User: My target is a bacterial acylphosphatase: MKHLAIQVTGKVQGVFYRASTVEKARALGLKGFVQNEPDGSVYIEAEGDDSALQSLLDWCRQGPPHARVSDVTSTEGPLQNFPDFKQRR
My starting nanobody is: QLQLVESGGGLVQAGGSLRLSCTASGSTFAMGWFRQGPGKEREFVAVIYVNNGRMYYVDSVKGRFTISRDNAKNTLYLQMNSLKSEDTAVYYCAAVFKTKQPGYAYWGKGTRVTVSS

Co-folded model of the target and the binder:
Amino acid sequence: MKHLAIQVTGKVQGVFYRASTVEKARALGLKGFVQNEPDGSVYIEAEGDDSALQSLLDWCRQGPPHARVSDVTSTEGPLQNFPDFKQRR
Amino acid sequence: QLQLVESGGGLVQAGGSLRLSCTASGSTFAMGWFRQGPGKEREFVAVIYVNNGRMYYVDSVKGRFTISRDNAKNTLYLQMNSLKSEDTAVYYCAAVFKTKQPGYAYWGKGTRVTVSS
């Protein structure tokens, strides 16, 4: 059970990245949230087992069909025990 | 050349205060503090996420420690108040930089904090 904070850069806003992230994370059994950032990036916090988190990271490098991902950066943080996975903004 | 430089450690009596600082070169996604006490594993203390300002603390320091960052100086601070003997540790600054390999964190050499009763 781990917590990751993830930043996704590139052409990632306005391409359904957040909605697609919610779908993928829920399918993996992950909890957390996804939001847009003022600098054009997408920010994710996700909690779950290591294999599910790695699967989310791998997916983030591709994103939905119209996304153009430049980089995916992540780091571990403390567990927050999120109850679900949702889009925040 | 990504580098982290810590300072501010020292000997302080219980109930006292110290402020740690850490300067970094380059753009950062996240900066944080970890510590390793005598005979213990390294533990998370606090993190700040640079673009959105989100901050997380380990429960044992909530209300006593404050993480902050001066964006202009790319300098991370940890204000430690109401220090206890169990806060004795080597404190490490850590960072994740935007322009390098994803998931990579850089670590300082650490600064020693000793809290005496």
Where does it sit?

Reply: Mainly across the target's β-strands, covering Ala5, Tyr43, Glu45 and Thr73. Numbering is sequential along each chain, not an antibody scheme. All structures and binding outcomes here are computed rather than measured.

User: For the first round, what about changing the binder's phenylalanine 97 to lysine and proline 102 to glutamine?

Reply: Phe97 grazes target Thr73, and Pro102 target Arg61 and Val72. Computed binding goes up sharply, making this the best design so far. The new residues also touch only lightly, but binder Lys98 gains a backbone hydrogen bond to target Gln7, as does binder Lys100 to target Asp71 and Thr73. The loop probably settles better, through either substitution or both.

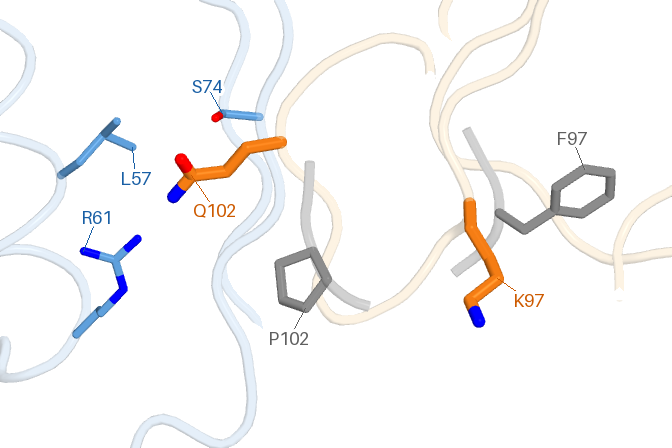
Proline 102 to glutamine and phenylalanine 97 to lysine are overlaid, old side chains gray and new orange, with target Leu57, Arg61 and Ser74 blue. Dashes in these pictures mark polar contacts in a single prediction; only those that persist from model to model count as bonds in the text.

User: Building on that, asparagine 52 to leucine and glycine 103 to alanine?

Reply: Asn52 hydrogen-bonds to target Glu37 and rests against Tyr43; Gly103 pairs backbones with target Ser74. Predicted affinity is far lower, with no reliable placement. Leucine cannot make that side-chain bond, and alanine may strain the pairing.

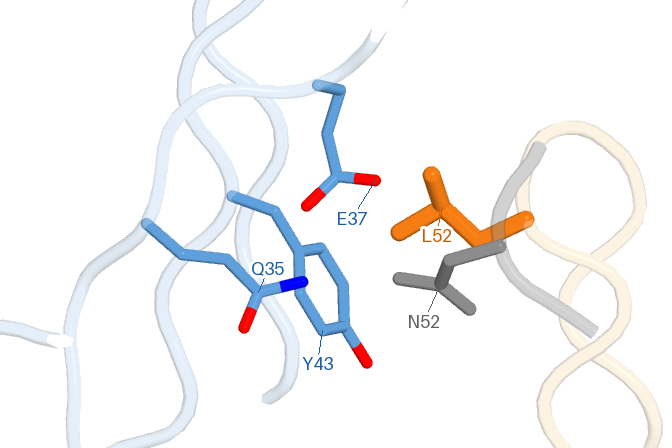
Asparagine 52 to leucine appears beside target Gln35, Glu37 and Tyr43.

User: And asparagine 52 to threonine with glycine 103 to proline?

Reply: The same bonds to target Glu37 and Ser74 are involved. Computed binding falls steeply, and the pose is uncertain. Proline restricts the backbone and lacks an amide hydrogen, plausibly spoiling the pairing, though threonine may contribute.

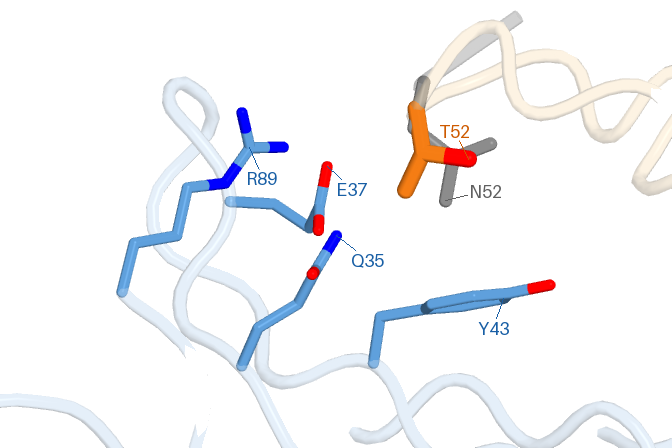
Asparagine 52 to threonine is shown near target Glu37 and Tyr43.

User: Methionine 55 to threonine and glutamine 101 to serine?

Reply: Met55 has no consistent target contact, while Gln101 pairs backbones with target Ser74. Predicted affinity is essentially unchanged, so neither is kept. Binder Arg54 loses packing against target Glu45, but Ser101 preserves the pairing, which apparently does not need glutamine's side chain.

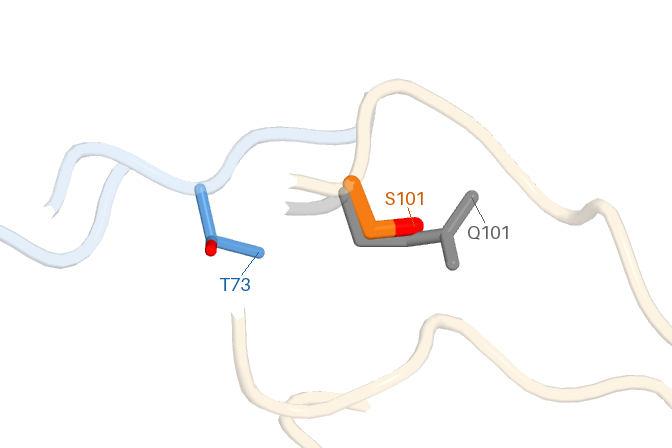
Glutamine 101 to serine appears beside target Thr73.

User: Tyrosine 49 to threonine and threonine 99 to tyrosine?

Reply: Tyr49 lies against target Ala5 and Tyr43; Thr99 brushes target Asp71 and Thr73. Computed binding goes down heavily, leaving no dependable pose. Lost aromatic packing or added loop bulk could be responsible.

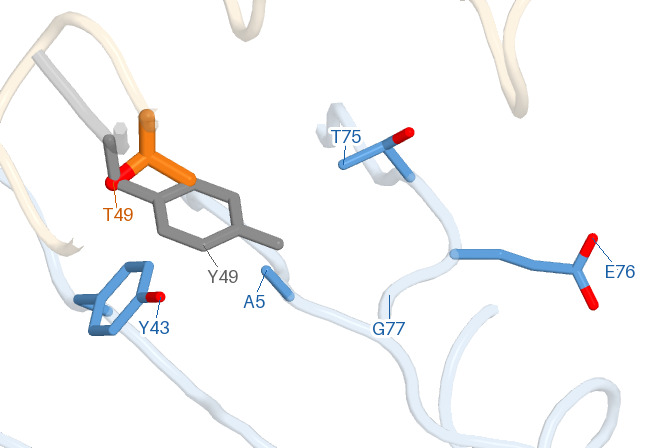
Tyrosine 49 to threonine is drawn with target Ala5, Tyr43 and Thr75.

User: What about tyrosine 49 to glutamate and tyrosine 104 to leucine?

Reply: Tyr49 covers target Ala5 and Tyr43, and Tyr104 covers target Thr75. Predicted affinity is much lower, and the placement is unclear. Removing both rings and putting a negative charge near target Glu45 may each hurt.

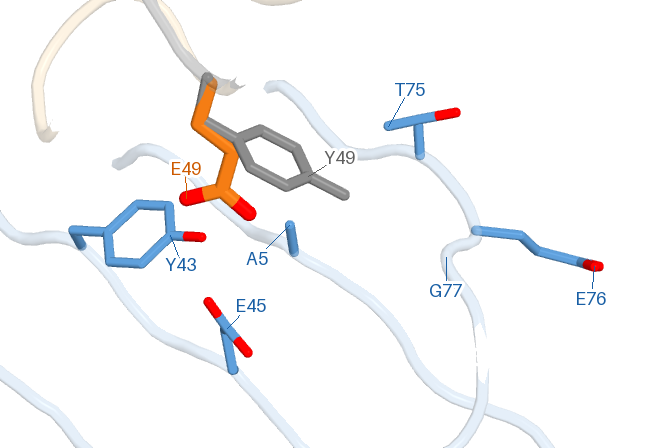
Tyrosine 49 to glutamate is overlaid on the earlier pose near target Ala5, Tyr43 and Glu45.

User: Phenylalanine 29 to tyrosine and arginine 54 to lysine?

Reply: Phe29 nestles among target Ala5, Ile6, Gln7, Tyr43, Thr73 and Ser74. Arg54 lies against target Phe33 and Tyr43 and forms a salt bridge with Glu45. Computed binding drops sharply, with no trustworthy pose. The added hydroxyl may not fit, and lysine keeps the charge but lacks arginine's flat packing surface.

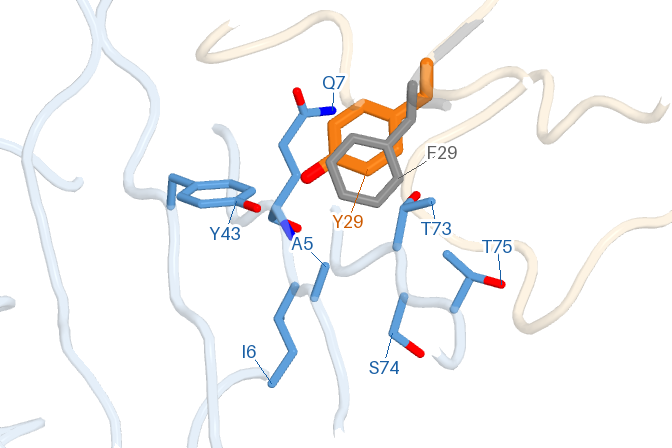
Phenylalanine 29 to tyrosine is overlaid on the earlier pose among target Ala5, Gln7 and Tyr43.

User: Phenylalanine 29 to tyrosine with tyrosine 56 to tryptophan?

Reply: Phe29 occupies that same patch; Tyr56 hydrogen-bonds to target Glu45 and leans on Pro78 and Gln80. Predicted affinity is again far lower, and the complex is uncertain. Tryptophan lacks the bonding hydroxyl, though Tyr29 could also explain the loss.

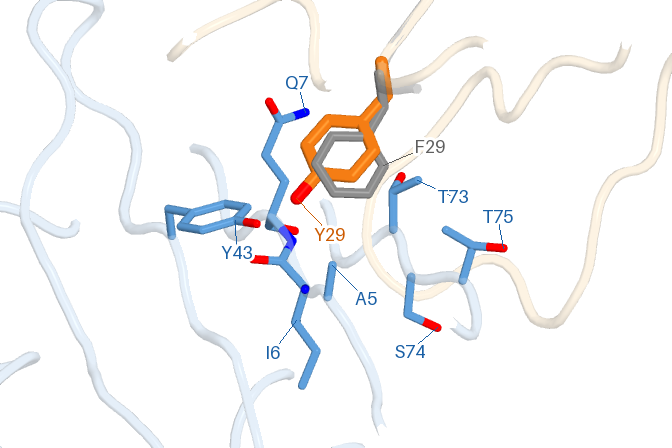
Phenylalanine 29 to tyrosine is superimposed on the earlier pose beside target Ile6, Thr73 and Ser74.

User: Tyrosine 49 to tryptophan and arginine 54 to serine?

Reply: Both old residues touch target Tyr43, and Arg54 supplies the salt bridge to target Glu45. There is a large fall in computed binding, without a reliable pose. Serine cannot replace that bridge, and tryptophan may be too bulky.

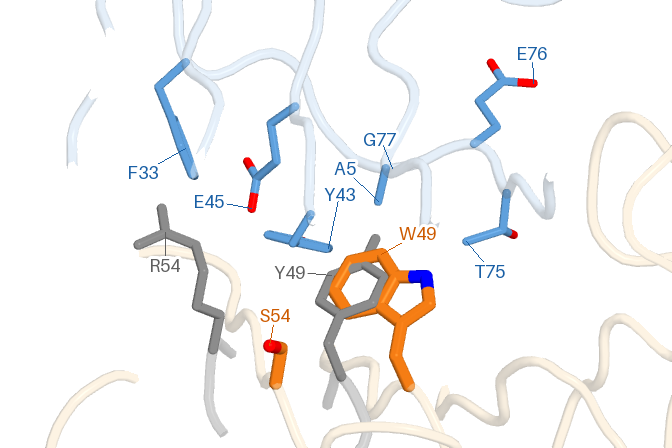
Tyrosine 49 to tryptophan and arginine 54 to serine appear with target Phe33, Tyr43 and Glu45.

User: Asparagine 52 to histidine and glutamine 101 to leucine?

Reply: Asn52 bonds to target Glu37, and Gln101 to target Ser74. Predicted affinity is much lower. His52 keeps the packing, but both hydrogen bonds disappear, as does binder Lys98's bond to target Gln7. Packing alone seems a poor replacement.

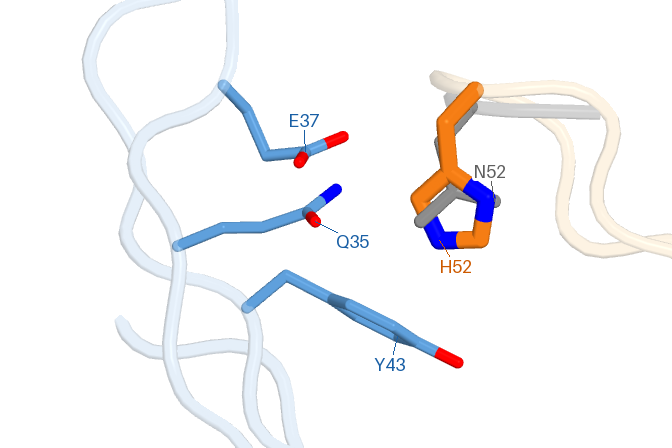
Asparagine 52 to histidine is shown with target Gln35, Glu37 and Tyr43.

User: Glutamine 101 to serine and glycine 103 to serine?

Reply: Both old residues pair with target Ser74's backbone. Computed binding goes down. Ser101 keeps its bond, Ser103 does not, and binder Tyr104 loses its packing against target Thr75. Since Ser101 is tolerated in round four, losing Gly103 is the likelier cause.

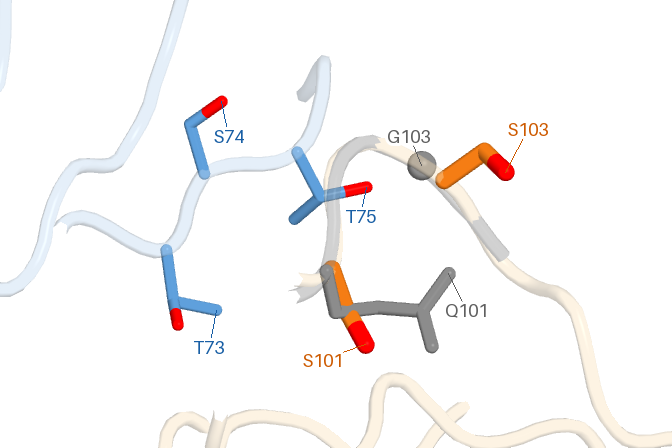
Glutamine 101 to serine and glycine 103 to serine appear along target Thr73, Ser74 and Thr75.

User: Lysine 97 to serine and glutamine 101 to glycine?

Reply: Lys97 skims target Thr73, and Gln101 pairs with target Ser74. Predicted affinity is far higher, and this replaces round one's variant as the best design so far. Ser97 still only skims, while Gly101 keeps the pairing and adds a backbone bond to target Thr73, although binder Asn52 loses its bond to target Glu37. Glycine's flexibility may improve the fit, but neither substitution is tested alone.

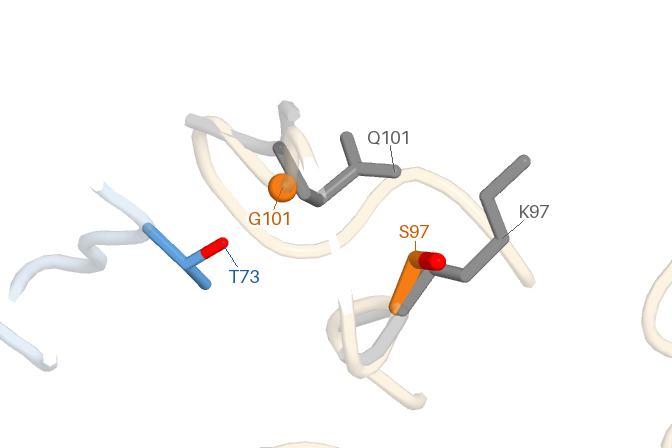
Glutamine 101 to glycine and lysine 97 to serine are drawn with target Thr73.

User: From there, phenylalanine 29 to leucine and tyrosine 56 to tryptophan?

Reply: Phe29 covers the patch around target Ala5, and Tyr56 bonds to target Glu45. Computed binding plunges, and no clear pose emerges. Leucine may underfill the patch, while tryptophan removes the hydroxyl.

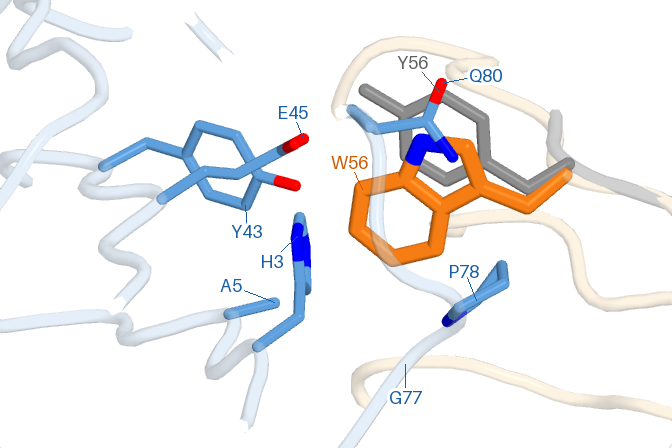
Tyrosine 56 to tryptophan is overlaid on the earlier pose near target Glu45, Pro78 and Gln80.

User: Threonine 99 to serine and glycine 101 to serine?

Reply: Thr99 brushes target Asp71 and Thr73; Gly101 bonds to target Thr73 and Ser74. Predicted affinity is lower. Ser99 touches as before, but binder Lys100 and Ser101 lack their backbone bonds to target Thr73, although binder Lys98 gains one. This suggests glycine seats the loop better.

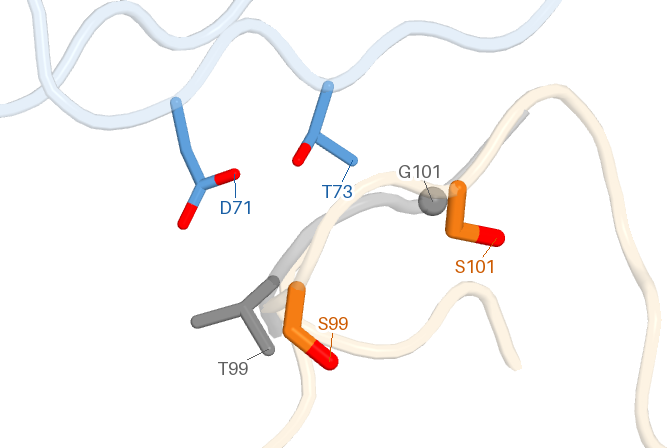
Glycine 101 to serine and threonine 99 to serine appear beside target Asp71 and Thr73.

User: Phenylalanine 29 to tyrosine and asparagine 51 to glutamine?

Reply: Phe29 sits over target Ala5 and its neighbours, and Asn51 hydrogen-bonds to target Asp39. Computed binding goes far down, with the placement unresolved. Tyrosine may crowd the patch, or the longer glutamine may overshoot its partner.

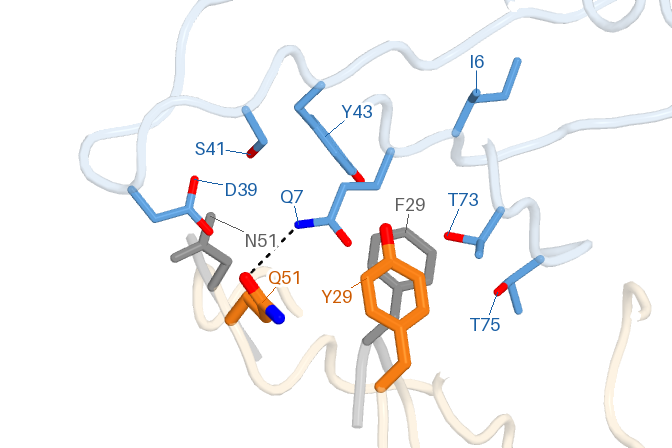
Phenylalanine 29 to tyrosine and asparagine 51 to glutamine appear with target Gln7, Asp39 and Tyr43.

User: Tyrosine 49 to valine and tyrosine 56 to arginine?

Reply: Tyr49 rests on target Ala5, and Tyr56 bonds to target Glu45. Predicted affinity is much lower. Arg56 forms a salt bridge with target Glu45, but Val49 meets target Tyr43 instead of Ala5, and binder Phe29 loses target Ile6 and Tyr43. Disturbed packing probably outweighs the new bridge.

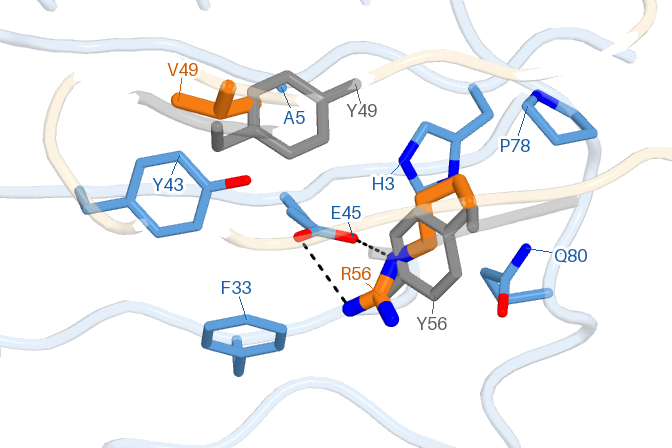
Tyrosine 56 to arginine and tyrosine 49 to valine are shown with target Ala5, Tyr43 and Glu45.

User: Which design is best overall?

Reply: Round twelve's, with predicted affinity far above the start. It carries Ser97, Gly101 and Gln102: QLQLVESGGGLVQAGGSLRLSCTASGSTFAMGWFRQGPGKEREFVAVIYVNNGRMYYVDSVKGRFTISRDNAKNTLYLQMNSLKSEDTAVYYCAAVSKTKGQGYAYWGKGTRVTVSS

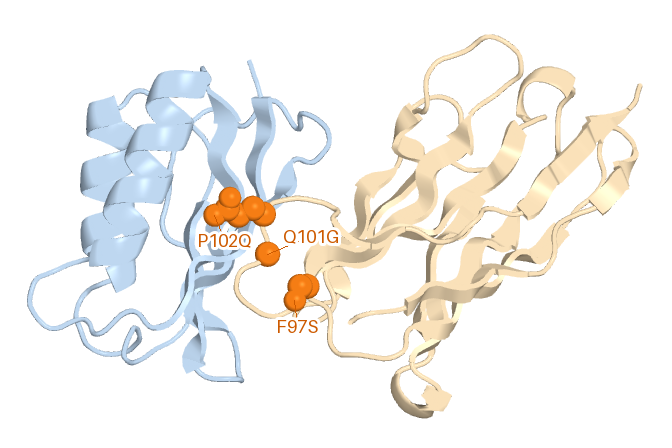
The final complex shows the target in pale blue and the binder in pale orange, with side chains that differ from the start as orange spheres.

User: What does this target want from a binder?

Reply: The predictions favor aromatic packing around target Ala5, supplied by binder Phe29 and Tyr49. Target Glu45 takes a salt bridge from binder Arg54 and a hydrogen bond from binder Tyr56, while the short amide of binder Asn51 meets target Asp39. They also favor a loop bonding through its backbone to target Asp71, Thr73 and Ser74, with glycines at binder positions 101 and 103, and binder Tyr104 against target Thr75.

Because substitutions come in pairs, individual preferences remain inferences. Still, the predictions argue against resizing those aromatics, replacing Arg54 or Asn52, or giving either glycine a side chain.